# Minibinder variants against a Fusarium bulb-type lectin domain

The target is a bulb-type lectin domain-containing protein from Fusarium.

Target sequence: MGRLDNDNWLYPGDSLTSESGSNEFRMQDDGKIAIYWEGEFVWQNTEDQRDDIKGVHLQDDGNFVLYTHDDEAVWASDTSGQGDEVYLVVQDDGNVVLYKGEDDEAEAVWATSTNQI

Starting binder: HKKKLNNGFGGGFGDFSEEELELMFRNRIKYALRKNPNLTEKKAEKYFDDFAEDDYKHDPNYKVDEKLYKEHKKMFMKLVKELIKENKKARQ

Predicted starting complex, target first:
């Protein structure tokens, strides 16, 4: 399952893949986070490359934050305050979503809005 | 509350050039045509508008720049027309 649980990191070179295997969320070596549909680039957090990125952290406050090796936050989902039950899902429809809660009680608190046409 | 239009950025740092936005639109349309070679301009337009509709309907103080929306939609629909035409040629 393409899921990142709370209080975990993706480091440069890491990725999550949707259940079907077709959609990928990458923490890239060029310092960006990006989404690919069957290998086609369809979204990124920024067009600016960085060589000083430690990784992206889904924090226990619910925020999803890109950090430098000096622990400087350079990008965030701005979902602090959502708590420690937030998790990230790479979906088969191409969207990447931060959810709070499970199953029928799941609520999207942030998304890339990359649903396929 | 409806989710934001995320045509490149959702609450972080930085901007997108028109070149980067065009590349992302092009790749999304190419993917759609690979999955549905009979994709119509009307279906693609509805898709684009559904993104913006969620933002405008829910929070009038939290809305997409109307001018930028129109410019991005114009770019998107130009790419749709081009890629549909190219796809029909490649299938002949």

All structures and binding outcomes here are computed predictions, not measurements.

## The N-terminal loop and helix 1

Round 1. Incorporating N6D is predicted to leave affinity about the same, so the starting binder remains the current lead. Asn6, in the binder's N-terminal loop, hydrogen-bonds to the backbone of target Ala111, whereas Asp6 only grazes target Trp75. The binder shifts and its Asn7 meets target Trp110, which may offset the lost bond.

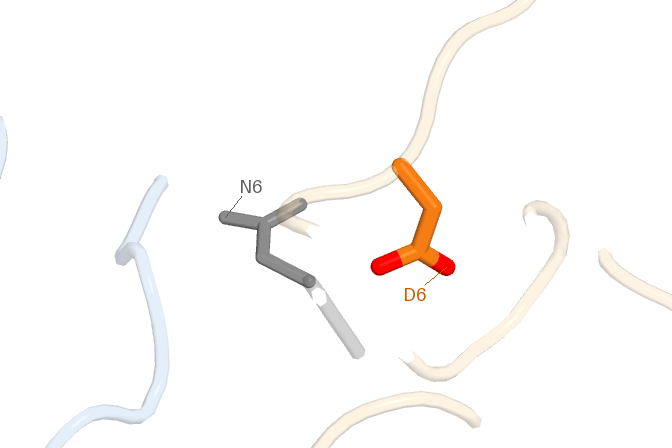
N6D, with the old binder laid onto the new pose; close-ups show the old side chain in gray, the new one in orange and any target residues in blue. In every panel, a dashed line is a polar contact in that particular model; some don't hold up in repeat predictions, and the text doesn't count them.

Round 2. The swap K35Q is probably indistinguishable from the current lead in modelled binding and is not kept. Lys35 on helix 1 forms a salt bridge with target Glu38, which the neutral glutamine hardly reaches in the shifted pose. Binder Arg34 also pairs with Glu38, perhaps making a second positive charge dispensable.

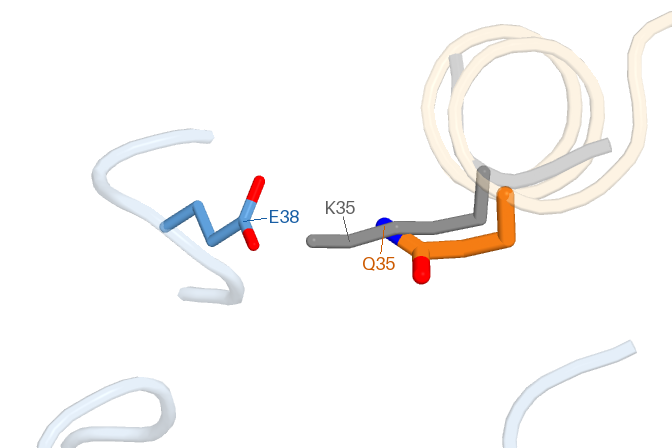
K35Q beside target Glu38.

Round 3. Predicted binding for the Y31Q and Y47T variant is weaker than for the current lead, and both swaps are dropped. Tyr31 on helix 1 lies against target Trp37, Glu38 and Gln116 and hydrogen-bonds to Gln116. Glutamine keeps all of this except the Glu38 contact. Tyr47 on helix 2 bonds to the backbone of target Asn115 and covers Asn115 through Ile117, while the shorter threonine reaches only Ile117. The pose moves and binder Arg34 loses its salt bridge. Either missing ring could be responsible.

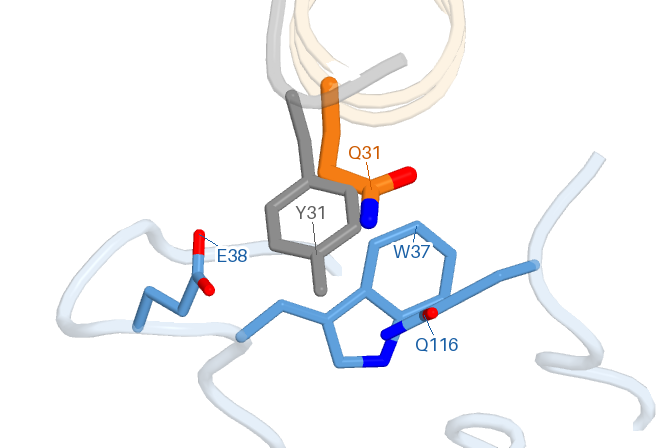
Y31Q with target Trp37, Glu38 and Gln116.

Round 4. Incorporating Y31I is not expected to alter affinity, and the current lead stands. Isoleucine gives up target Gln116 but still touches Trp37 and Glu38, and adds Glu40. As the pose adjusts, binder Lys35 picks up a hydrogen bond to Gln116. A nonaromatic hydrophobic side chain therefore seems adequate here.

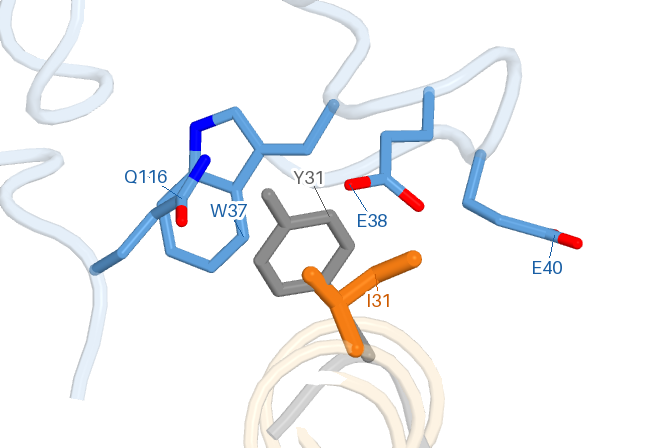
Y31I with target Trp37, Glu38, Glu40 and Gln116.

## The target strands around Trp110 and Val42

Round 5. The swap H58F gives tighter predicted binding, and this variant becomes the current lead. His58 on helix 2 has no stable contact with the target, but Phe58 lies along the target strand formed by Ala108, Val109, Trp110 and Ala111. The more hydrophobic ring plausibly buries surface that histidine leaves exposed. The pose also shifts, and binder Asp54 gains a hydrogen bond to target Ser113.

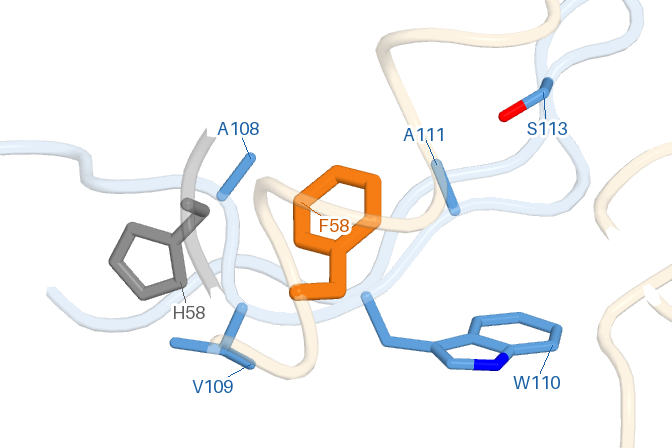
H58F, with the old binder laid onto the new pose, near target Ala108, Val109, Trp110, Ala111 and Ser113.

Round 6. Computed binding strength for the R28Y variant is lower than for the current lead, so Arg28 stays. Both side chains rest against target Trp37 and Val42 from helix 1, but only arginine hydrogen-bonds to the Val42 backbone. Its long, flexible side chain probably places a donor where the rigid tyrosine cannot.

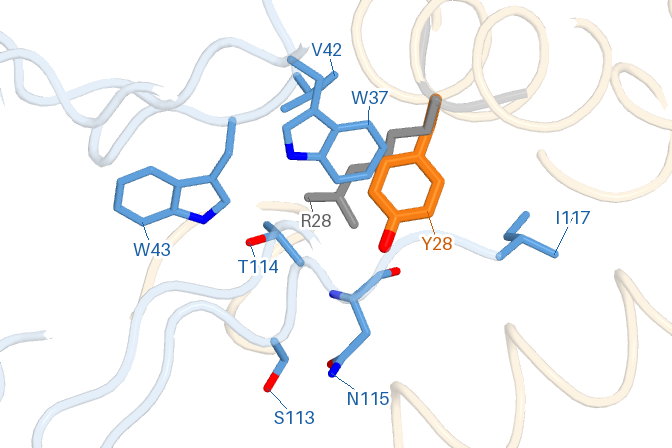
R28Y with target residues including Trp37, Val42 and Trp43.

Round 7. Incorporating Y47L and F58N is predicted to reduce affinity, and neither is retained. Leu47 still touches target Ile117 but has no hydroxyl for the Asn115 backbone. The small, polar Asn58 loses the whole target stretch from Ala108 to Ala111. The binder moves, and its Arg28 trades the backbone of target Val42 for that of Ser113. Both swaps remove contacts, so their costs cannot be separated.

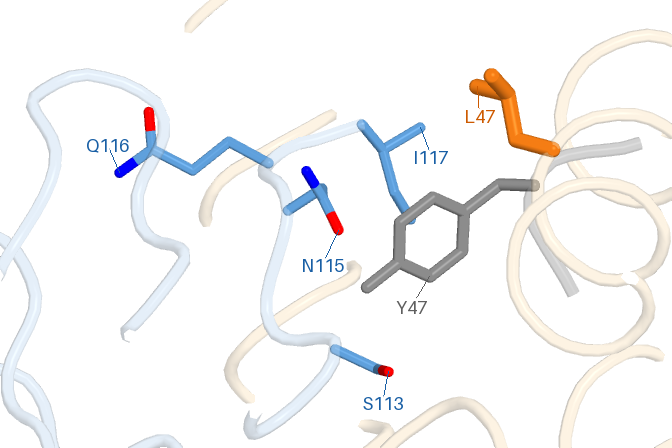
Y47L with target Ser113, Asn115, Gln116 and Ile117.

## The loop near target Trp43 and Trp75

Round 8. The swap G8N looks much like the current lead in predicted binding and is set aside. Binder Gly8 only brushes target Trp43, and asparagine finds no lasting partner, so little changes at the interface.

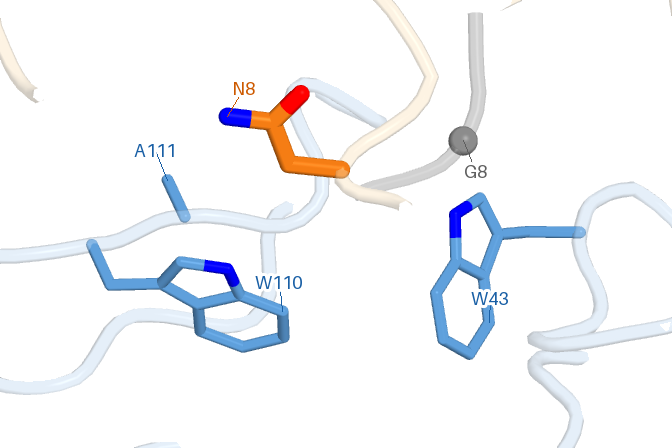
G8N with target Trp43, Trp110 and Ala111.

Round 9. Modelled binding for the L5F and N7W variant seems level with the current lead, which is unchanged. Leu5 contacts target Trp75, and the backbone of Asn7 hydrogen-bonds to target Trp43. Neither aromatic replacement settles on the target. Gains elsewhere may compensate, including a hydrogen bond from binder Asn27 to target Glu40 and contact between binder Phe76 and target Ile117.

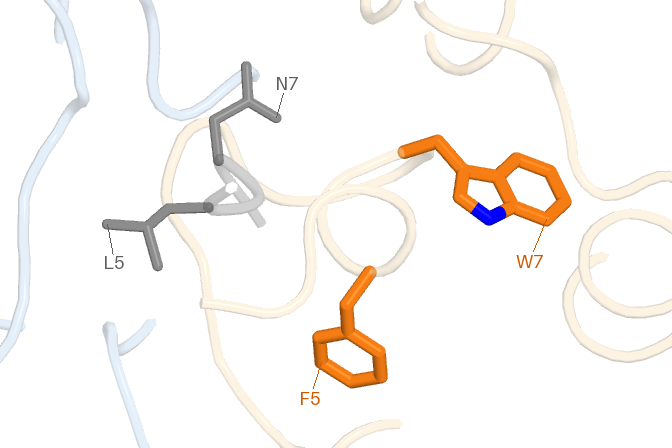
L5F and N7W, with the old binder laid onto the new pose.

## The helices facing target Ser113 to Ile117

Round 10. Incorporating F51Q is predicted to boost affinity, and it joins H58F in the current lead. Phe51 on helix 2 simply leans on target Ser113. Gln51 hydrogen-bonds to both the Ser113 backbone and target Asn115. This part of the target loop is polar, so an amide that can donate and accept hydrogen bonds probably suits it better than a nonpolar ring.

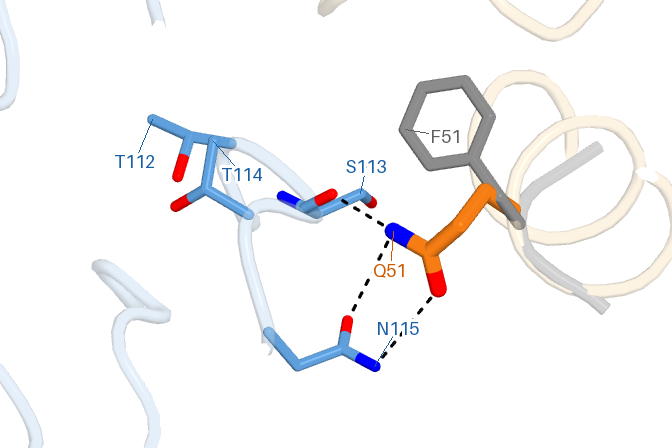
F51Q with target Thr112, Ser113, Thr114 and Asn115.

Round 11. The pair Y31S and L39R is predicted to bind more loosely than the current lead and is dropped. Ser31 retains only target Trp37, losing Glu38 and Gln116. In the loop after helix 1, Arg39 turns leucine's marginal contact with target Ile117 into closer packing and a bond to its backbone. The pose shifts, and binder Lys35 exchanges its Glu38 salt bridge for a hydrogen bond to Gln116. The losses around position 31 may outweigh the gains, though neither swap is tested alone.

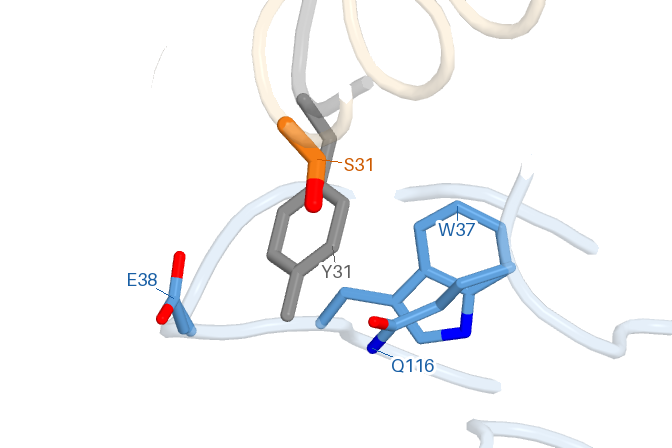
Y31S with target Trp37, Glu38 and Gln116.

Round 12. Predicted binding strength for the Q51K variant is about level with the current lead, so Gln51 stays. Lysine loses the bond to the backbone of target Ser113 but still lies against that residue and hydrogen-bonds to Asn115. Glutamine and lysine share the Asn115 bond that phenylalanine lacks, suggesting that it is the more useful feature.

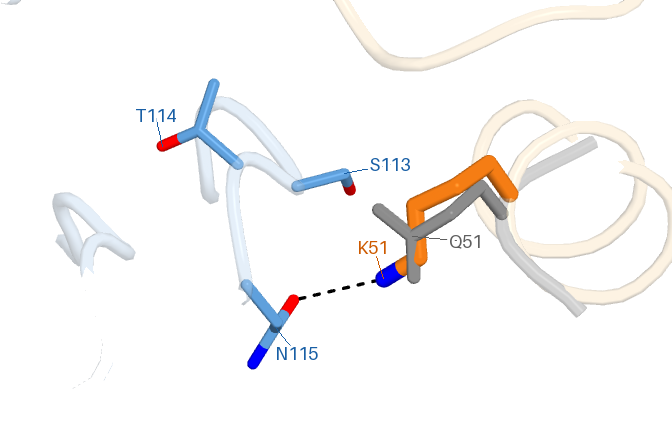
Q51K with target Ser113, Thr114 and Asn115.

Round 13. Incorporating S17P and Y31W is expected to reduce affinity, and neither goes forward. Ser17, in the loop before helix 1, hydrogen-bonds to target Glu47 through both backbone and side chain. Proline has neither an amide hydrogen nor a hydroxyl and merely rests there. Trp31 keeps contact with target Trp37 and Gln116 but loses Glu38 and the Gln116 hydrogen bond. Either swap could explain the decline.

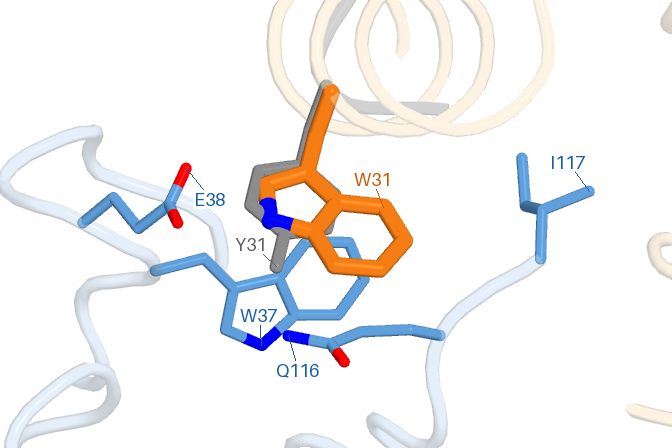
Y31W with target Trp37, Glu38, Gln116 and Ile117.

## The N-terminus beside target Trp75

Round 14. The swap K4L is probably indistinguishable from the current lead in computed affinity and is not adopted. Binder Lys4 skims target Ser77, Asp78 and Trp110, while leucine settles against Trp75. This hydrophobic contact brings no evident benefit, possibly because the glycine-rich binder loop is mobile.

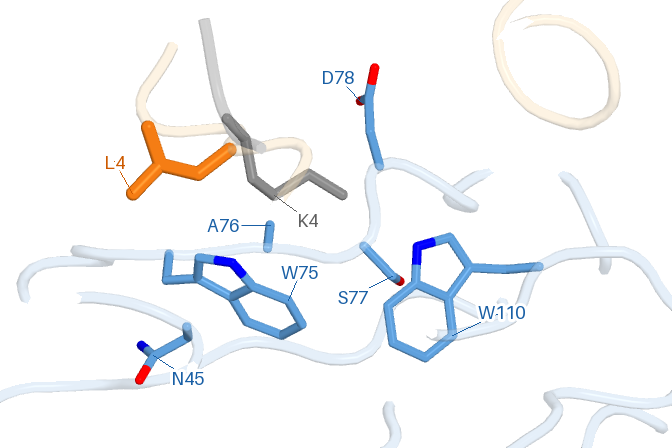
K4L with target Asn45, Trp75, Ala76, Ser77, Asp78 and Trp110.

Round 15. Modelled binding for the K4M variant also seems level with the current lead, and Lys4 remains. Methionine replaces lysine's glancing contacts with packing against target Trp75 and Ala76. As with leucine, nonpolar contact here appears to count for little.

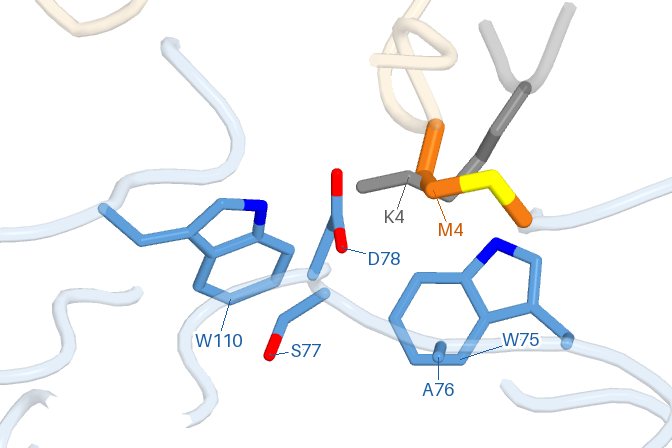
K4M with target Trp75, Ala76, Ser77, Asp78 and Trp110.

## Around target Trp37 and Asn115

Round 16. Incorporating Y31F and A44L is predicted to boost affinity, and both enter the current lead. Phe31 keeps tyrosine's contacts with target Trp37, Glu38 and Gln116, without the hydrogen bond. On helix 2, Ala44 has no regular target contact, and Leu44 just reaches Ile117. Binder Leu39 now sits against Ile117, while Ala32 loses touch with it. A better hydrophobic fit is possible, but these small changes do not clearly explain the gain, and neither swap can be credited alone.

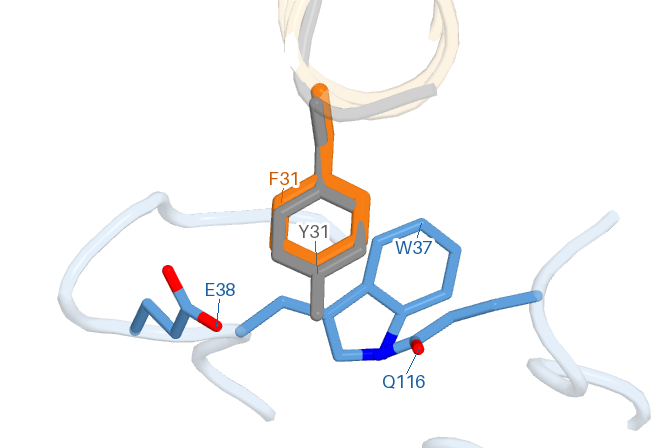
Y31F with target Trp37, Glu38 and Gln116.

Round 17. The swap Y47E gives far looser predicted binding than the current lead and is rejected. The binder's new glutamate still touches target Ile117 but cannot replace tyrosine as a hydrogen-bond donor, and the bond to the Asn115 backbone disappears. As the pose shifts, binder Gln51 loses its bonds to Ser113 and Asn115, and Arg28 switches from the backbone of target Val42 to that of Ser113. Tyr47 thus appears to hold neighbouring contacts in register. Added negative charge may also be unwelcome on this acidic target.

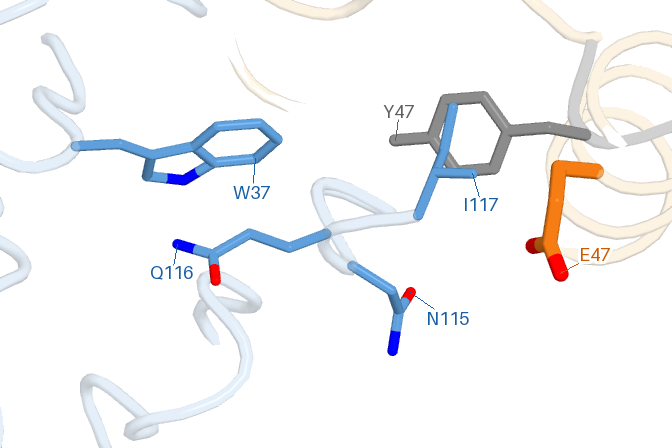
Y47E with target Trp37, Asn115, Gln116 and Ile117.

Round 18. Predicted binding strength for the Q51Y variant is lower than for the current lead, so Gln51 is kept. Tyrosine rests on target Ser113, as phenylalanine does, and makes neither of glutamine's hydrogen bonds. Binder Ala32 and Leu44 gain contact with target Ile117 without making up the difference. Position 51 again seems to need a flexible polar side chain that can bond to Asn115.

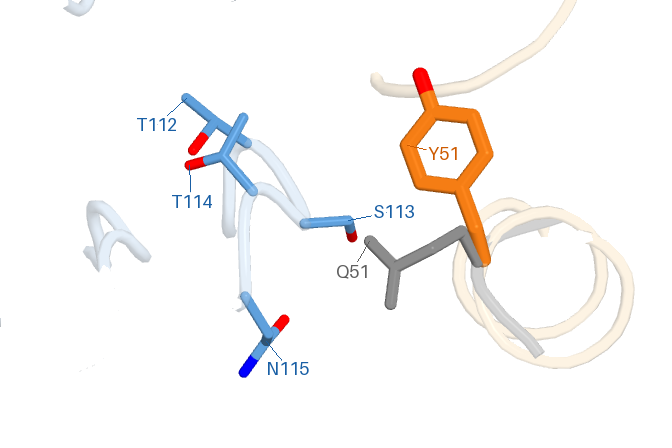
Q51Y with target Thr112, Ser113, Thr114 and Asn115.

## The whole interface

The best design carries Y31F, A44L, F51Q and H58F. Its predicted binding is far better than that of the starting binder, and its interface is modelled with confidence.

Final binder: HKKKLNNGFGGGFGDFSEEELELMFRNRIKFALRKNPNLTEKKLEKYFDDQAEDDYKFDPNYKVDEKLYKEHKKMFMKLVKELIKENKKARQ

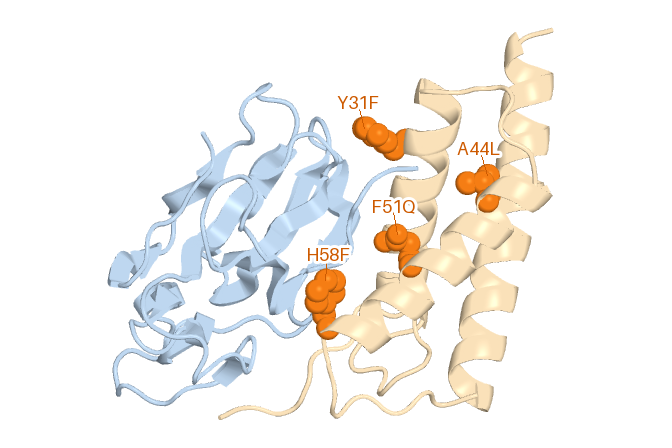
The final complex, with the target in pale blue, the binder in pale orange and the side chains that differ from the start as orange spheres.

On binder helix 2, the predictions favor a hydrophobic ring at position 58 against target Ala108 to Ala111, glutamine or lysine at 51 to bond with target Asn115, and tyrosine at 47 to span the Asn115 backbone and Ile117. On helix 1, they favor Arg28 for the backbone of target Val42, and a side chain at 31 that covers both target Trp37 and Glu38. Tyrosine, isoleucine and phenylalanine all do so, and the best design pairs Phe31 with Leu44.

Binder Phe16, Ser17, Glu20, Leu23, Met24 and Asn27 line target Phe41 to Glu47, though none is varied alone. Binder Arg34 and Lys35 pair with target Glu38, and the Lys35 charge appears optional.

The predictions disfavor glutamate at binder position 47 most strongly, along with aromatic rings at 51 and tyrosine at 28. Glutamine, serine or tryptophan at 31, threonine or leucine at 47, asparagine at 58, arginine at 39 and proline at 17 are suspect, but appear only in paired swaps. The swaps tried at positions 4 to 8 leave predicted affinity about where it is.